Editing a minibinder against a Chloroflexota phosphatase

The target is a dual specificity protein phosphatase family protein from a Chloroflexota bacterium.

Target sequence: MARKSAYPPHPRRITLEYNLITEHIYLGTNQCCRAHFEESLLKAGVMADISLEHEHLDTPFGVDFFLWLPVVDKQPPSQQQLLVGARTIKDLVDNNIKVYVHCKRGHQRGPTLVAAYFILEGLGPRSAIKRVRDKRMIHLTRGQMKALSEFSRLVAHK

Starting binder sequence: MSDKELVVMRFFKGNKDKKIIRYNLFILDKDVNLTFVGALEISKDGKEIKYLPPDDETYEVVPGLYRDPETGKIRVKLVLVPK

Co-folded model of the target and the binder:
């Protein structure tokens, strides 16, 4: 079982910590995937790794699929990154493939992409963010929230 | 922040029998086009990195979903498509 990180006043090393946003979508820290994919996640049937962590390229031995959409910390993904990432999550979920989505700590960049997936599924941006927040503590930046509102408008024209 | 962004993808059929991870590298543009720009091989310990420039052949690497005929399970793989 992943352990939640401690936040102020006691900074801690990042540990493996995640929440299930749905039965197919895991959202958490970068500790899944530093040198190999975490065995407990493999045993749970997670076979896809999606990273937004600009700082590190995962080496996820064991999974079937890996996608890296590098985003600088605290910044929003680009609209094209949101679309590729959200469509990838949708394709995996629609095919009953569990996916682990992450950035460094799992509170900003990773949650933004998972919210984009819910927007692609038809939720408004605030409802999409709430769907993620109901399962994991998140702290999107204003730029990340603005990117999701823009993504929602673009997806709605389809 | 440029008009073009690096995307790294790896498809691997569910096992760990290789000593090297190979990634396919793409440039993602604002029109959501992926352009293959080569492969990156990384040793198991992550210390040895080798770039393989793209083949001069006219193939396009396309990510796709594949149903395994033996198991019926959906797998994700890259597909070489002639241009």
């Amino acid at each position: 079982m992943a352990r939640k990180s401690a936040y102020p006043p006691h900074p801690r090393r990042i540990t493996l910590e995640y929440n299930l946003i749905t039965e197919h979508i895991y959202l958490g820290t970068n500790q899944c995937c530093r040198a190999h994919f975490e065995e407990s996640l493999l045993k749970a049937g997670v076979m896809a790794d999606i990273s937004l962590e600009h700082e590190h390229l995962d080496t996820p031995f064991g999974v079937d699929f890996f996608l890296w959409l590098p985003v600088v910390d605290k910044q929003p993904p680009s609209q094209q990154q949101l679309l590729v990432g959200a469509r990838t999550i949708k394709d995996l979920v629609d095919n009953n493939i569990k996916v682990y989505v992450h950035c460094k700590r799992g509170h900003q960049r990773g949650p933004t992409l998972v919210a984009a997936y819910f927007i692609l599924e038809g939720l408004g941006p605030r409802s999409a963010i709430k769907r993620v927040r109901d399962k994991r503590m998140i702290h999107l930046t204003r730029g990340q929230m603005k990117a999701l509102s823009e993504f929602s408008r673009l997806v709605a024209h389809k | 922040m440029s008009d073009k962004e690096l995307v790294v993808m790896r498809f691997f059929k569910g096992n760990k029998d290789k000593k090297i991870i190979r990634y396919n590298l793409f440039i993602l543009d604002k029109d959501v086009n992926l352009t293959f720009v080569g492969a990156l091989e990384i040793s198991k310990d992550g210390k040895e990195i080798k770039y393989l420039p793209p083949d001069d052949e006219t193939y396009e690497v396309v990510p796709g979903l594949y149903r395994d005929p033996e198991t019926g399970k959906i797998r994700v793989k890259l597909v070489l498509v002639p241009k």

All structures and binding outcomes described here are computed rather than measured.

The first design combines K18M and I74L and ranks about level with the start. Binder position 18, in a loop, only grazes target F61 with either side chain. On strand 6, I74 rests against target N95 and I97, while leucine makes no lasting contact, so that packing appears dispensable. The start remains the working design.

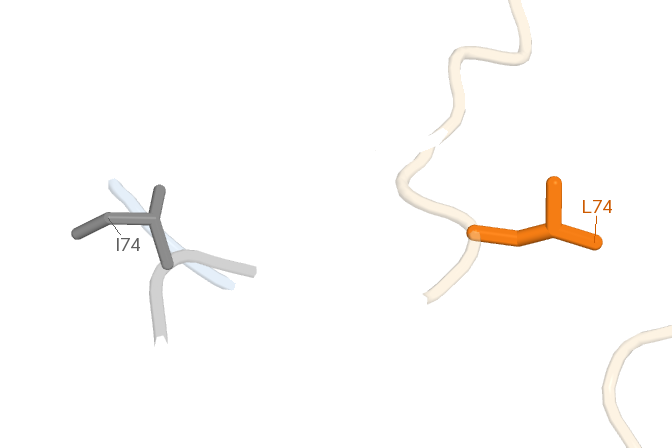
I74L, with the old binder overlaid on the new pose and no target residue near enough to draw; close-ups show old side chains in gray, new ones in orange and target residues in blue. Throughout, dashed lines are the polar contacts of just the one model drawn; the text counts only contacts that most of the models share.

With R10M and F11M, both on strand 1, the binder ranks higher. Position 10 keeps its backbone hydrogen bond and packing with target F66, position 11 still lies against target F65, and binder M9 now reaches F65 too. Flexible, nonpolar methionines may fit well around these aromatic rings, though neither edit can be credited alone. Both enter the working design.

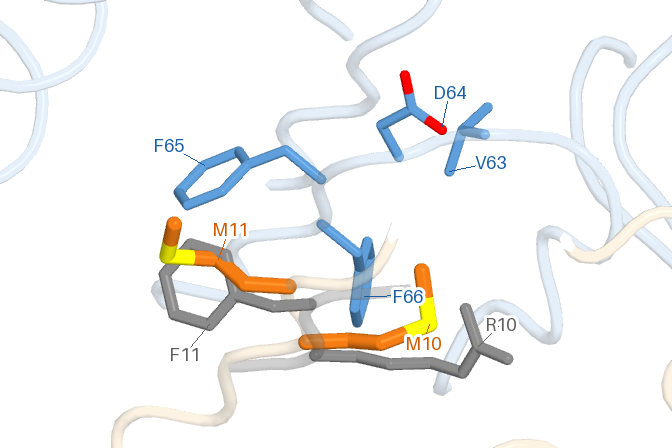
R10M and F11M beside target V63, D64, F65 and F66.

The pair V7W and K19I ranks far lower and is discarded. Binder V7 sits against target L69, and loop residue K19 brushes target F61. The edited binder has no reliable pose, so its contacts cannot be read. Tryptophan may be too bulky for the valine's place, but K19I could also contribute.

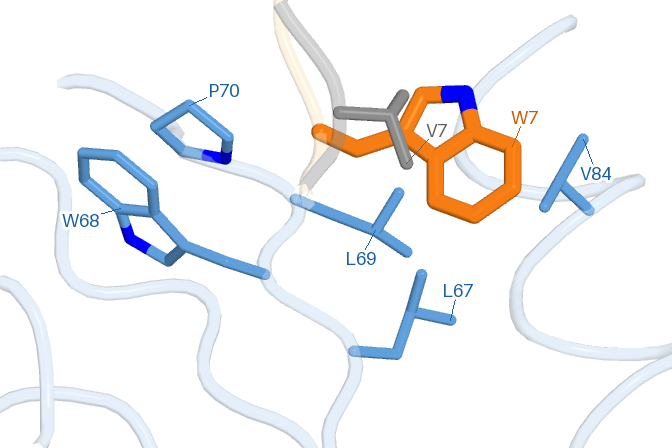
V7W with target L67, W68, L69, P70 and V84.

K19W with K73S ranks lower and is not kept. Tryptophan at binder position 19 has as little contact with target F61 as lysine does. On strand 6, serine removes a positive charge near target R34, but also gives up packing against target H56 and only skims E55. The lost packing may outweigh any relief from repulsion.

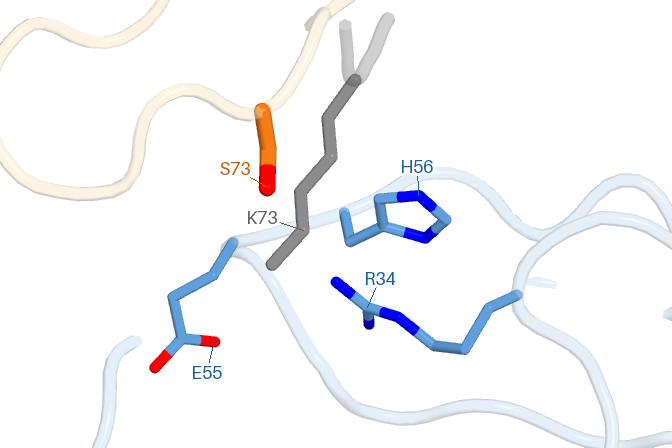
K73S near target R34, E55 and H56.

Next come F12N and F26Y, which rank higher and join the working design. Binder loop position 12 retains its hydrogen bond to target D64, a link between backbones that needs no particular side chain. Position 26, on strand 2, has no persistent target contact in either form. Both residues become more polar, but the contacts do not explain the gain.

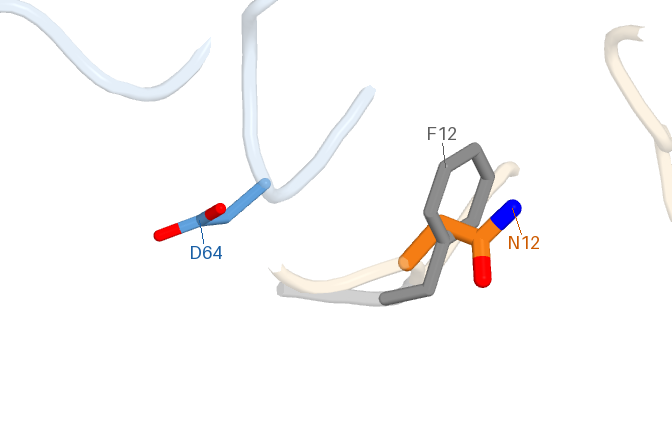
F12N beside target D64.

Adding I20Y and G64E again gives a design that ranks higher. Binder position 20, on strand 2, remains at the fringe of target F61, and binder position 64, on strand 5, still makes no steady contact. Replacing glycine may stiffen that strand, an inference the contacts cannot confirm. Both edits are carried forward.

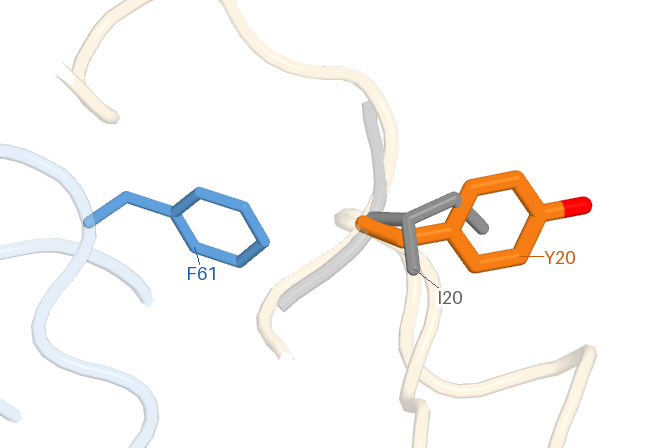
I20Y near target F61.

A design bearing M10K and R75T ranks lower and is set aside. In the working design, binder M10 now spreads across target V63, D64, F65 and F66. Lysine hydrogen-bonds to the V63 backbone and preserves the F66 contacts, but loses the remaining packing. On strand 6, the short threonine gives up arginine's packing and hydrogen bond with target E55. Binder N15 and V76 also lose contacts, so several losses could contribute.

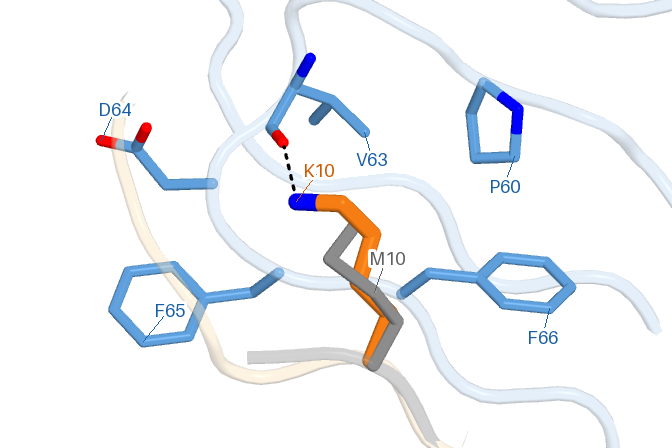
M10K among target P60, V63, D64, F65 and F66.

M11D and I42V together rank lower, leaving the working design unchanged. Aspartate still meets target F65, but places a negative charge against a nonpolar ring and near target D64, probably a poor match. Binder position 42, on strand 3, goes from light contact with target L57, T59 and F61 to F61 alone. Binder N12 gains packing on D64, while N15 loses its hydrogen bonds to the backbone of target G62 and V63.

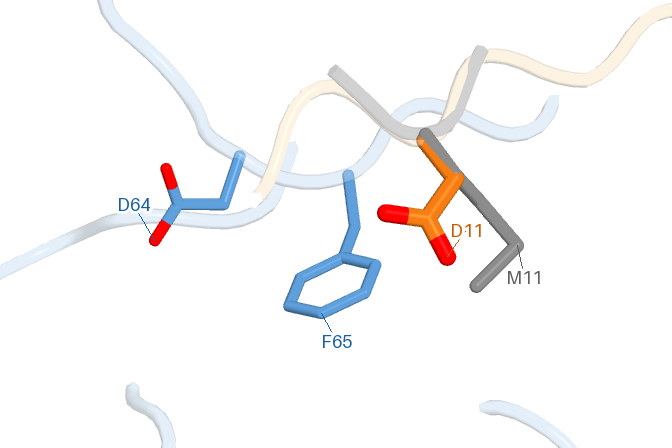
M11D beside target D64 and F65.

When M10L is paired with I21W, the design ranks far lower and is dropped. Leucine holds only target F66 of the four residues methionine covers. On strand 2, tryptophan keeps target F61 but loses P60. Binder I42 replaces K44 against F61, and N15 loses both hydrogen bonds. The large ring may disturb the fit around this target loop, although leucine's narrower coverage could matter too.

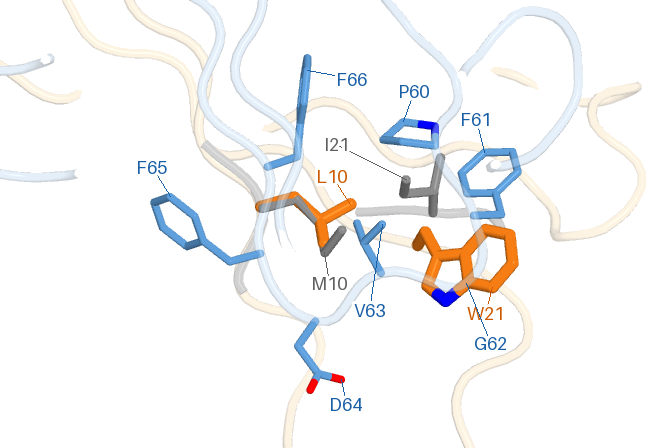
M10L and I21W along the target stretch from P60 to F66.

I42V, now with T58D, leaves the ranking essentially unchanged, and neither edit is kept. Valine again only brushes target F61, and binder loop position 58 forms no stable contact before or after. Since I42V is tolerated here, M11D is the likelier cause of the earlier decline.

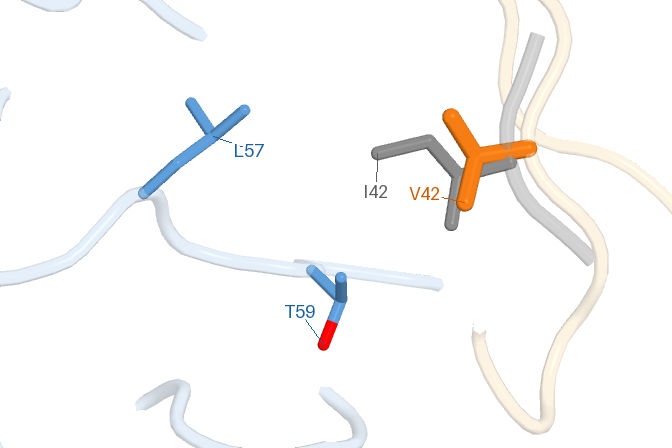
I42V near target L57 and T59.

The combination of K18E and Y20F ranks lower and is not adopted. Both binder positions stay marginal to target F61, despite the reversed charge and the missing hydroxyl. Farther away, binder L6 loses target W68, and M10 loses D64 and F65. Any effect therefore seems indirect, perhaps through the seating of strand 1.

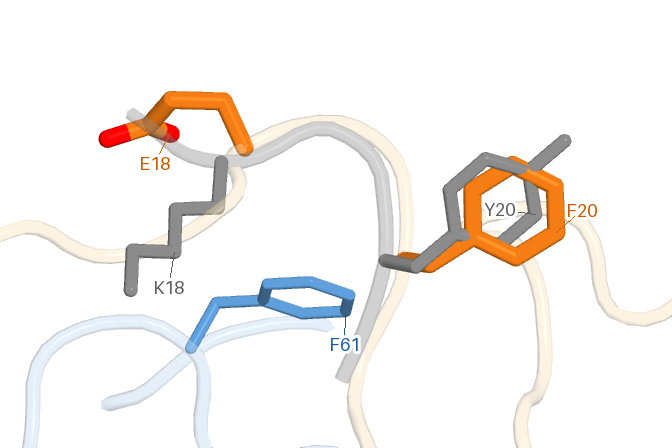
K18E and Y20F near target F61.

Y20D with K73M also ranks lower, so the working design stands. Aspartate at binder position 20 just grazes target F61, as tyrosine does, while methionine at 73 fails to keep lysine's packing against target H56. Binder L6 and M10 shed the same contacts as in the previous design. A long side chain alone is evidently not enough to hold H56.

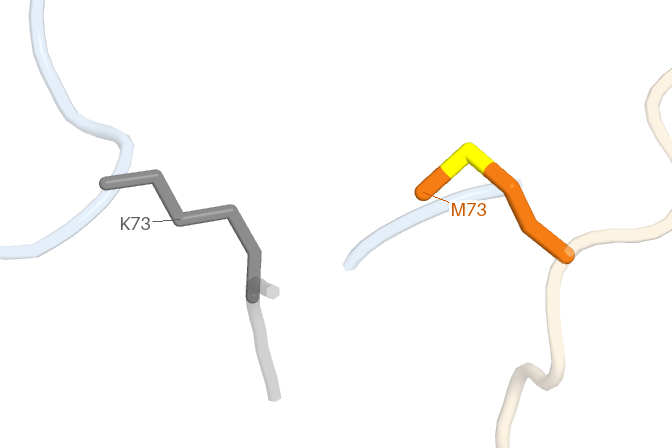
K73M, with the old binder overlaid on the new pose and no target residue within drawing range.

With M10S and Y20E, the design ranks lower and goes no further. Serine keeps the backbone bond and packing with target F66, but seems too short to cover V63, D64 and F65. Glutamate remains peripheral to target F61, and binder K73 and V76 lose target H56 and W68. Three replacements for M10 have now narrowed its contacts, though each comes with another edit.

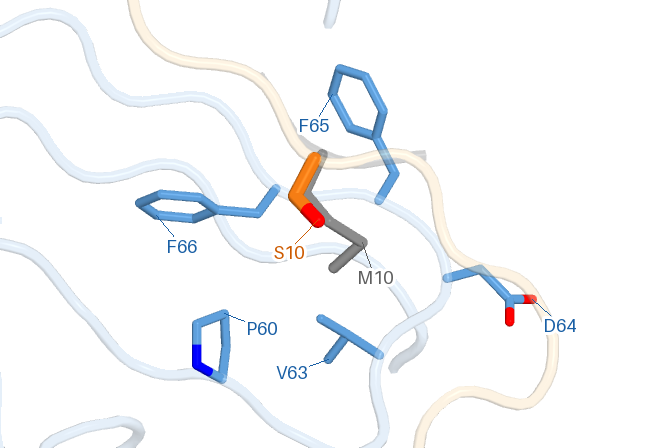
M10S with target P60, V63, D64, F65 and F66.

The edits D29T and K30L, where strand 2 runs into a loop, rank far lower and are left out. Both positions only skim target Q80, before and after. However, binder E5 loses its hydrogen bonds to target S78 and Q80 and its packing on Q81. The two charged residues may help position this polar end of the interface.

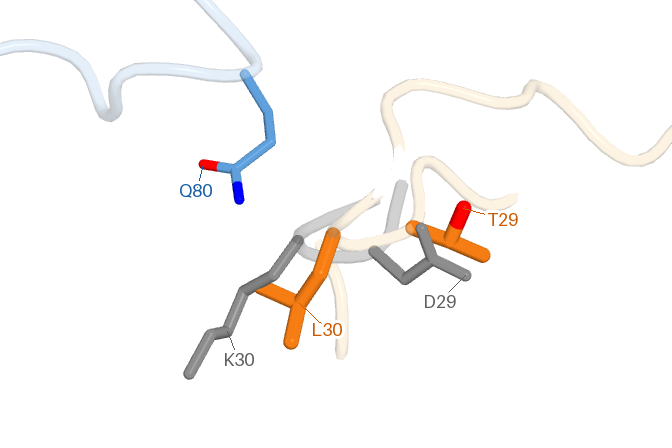
D29T and K30L near target Q80.

Pairing V8I with K19S yields a design that ranks lower and is not retained. Isoleucine preserves strand 1's backbone bond and packing with target W68 and also reaches L57, while serine loses touch with target F61. Binder L6, M10 and N15 each lose a contact. One added nonpolar contact need not improve the interface as a whole.

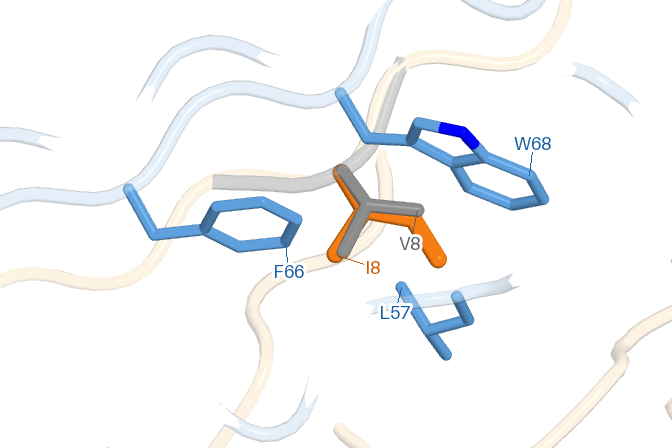
V8I among target L57, F66 and W68.

L6F together with I42L ranks far lower and is discarded. On strand 1, leucine lies against target W68, whereas phenylalanine only brushes W68 and P70. Leucine at binder position 42 gains packing on target T59, but binder M10, N15 and V76 lose contacts with target D64, V63 and W68, respectively. Changes in shape may unsettle the fit even when the residues stay nonpolar.

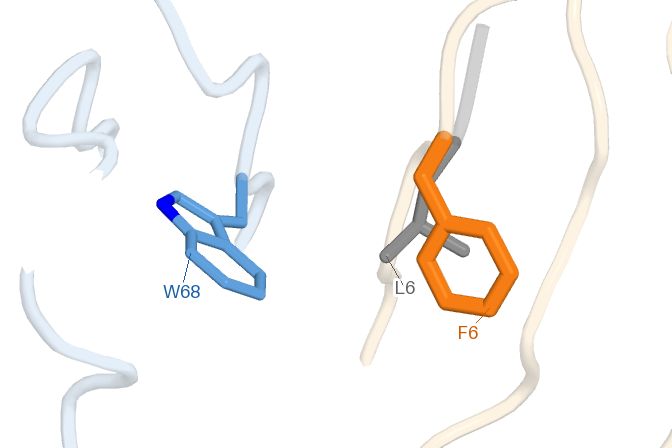
L6F beside target W68.

L6F, this time with Y23H, ranks lower and is not kept. Here phenylalanine does pack against target W68. On strand 2, histidine reproduces tyrosine's packing on target L57 and F66 and its hydrogen bond to the D58 backbone. Binder V8 and I21 gain contacts, but V76 again loses W68. That loss in both L6F designs suggests the ring interferes with packing around W68.

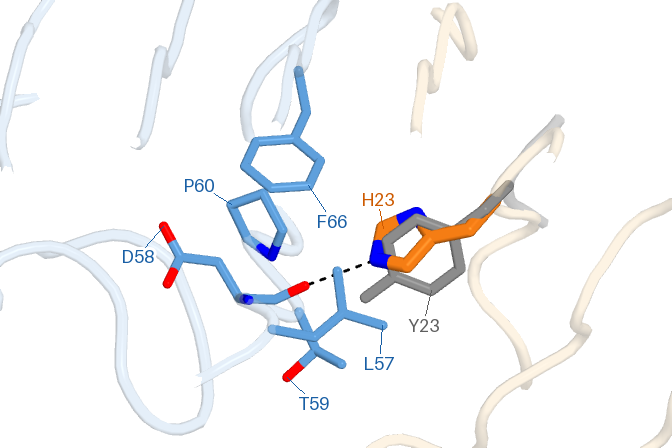
Y23H among target L57, D58, T59, P60 and F66.

A design with N24T and E41I ranks about the same as the working design and does not replace it. These positions, on strands 2 and 3, have no consistent target contact in either form. Binder I21 gains packing on target T59 without a clear benefit.

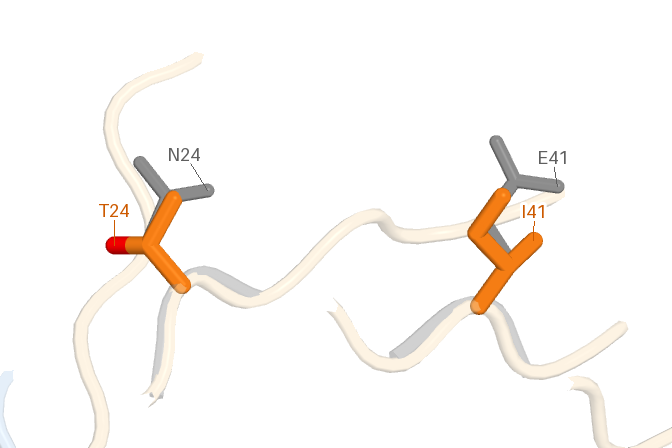
N24T and E41I, with no target residue close enough to draw.

The best design overall carries R10M, F11M, F12N, I20Y, F26Y and G64E. It ranks far higher than the start and has a confidently predicted interface.

Final binder sequence: MSDKELVVMMMNKGNKDKKYIRYNLYILDKDVNLTFVGALEISKDGKEIKYLPPDDETYEVVPELYRDPETGKIRVKLVLVPK

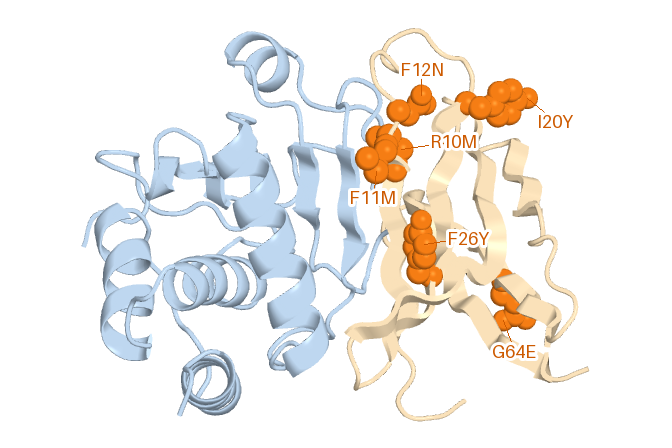
The final complex, with the target in pale blue, the binder in pale orange and side chains that differ from the start as orange spheres.

The predictions favor a binder whose positions 8, 10 and 12 form backbone hydrogen bonds with target W68, F66 and D64. Along this edge, they favor flexible methionines at 10 and 11 and modest aliphatic side chains at 6, 7 and 8. Binder I21 and Y23 supply nonpolar packing on target P60, F61, L57 and F66, while L28 and V32 meet the helix spanning target Q80 to V84.

Polar binder residues complete the modelled interface. E5 bonds to target S78 and Q80, N15 bonds to the backbone of G62 and V63, and K16 forms a salt bridge with E39. The long side chains of binder K73 and R75 meet target H56 and E55. Although the edits are all tested in pairs, the predictions argue against large rings at binder positions 6, 7 and 21, aspartate at 11, and replacing M10, K19, Y20 or the D29 and K30 pair.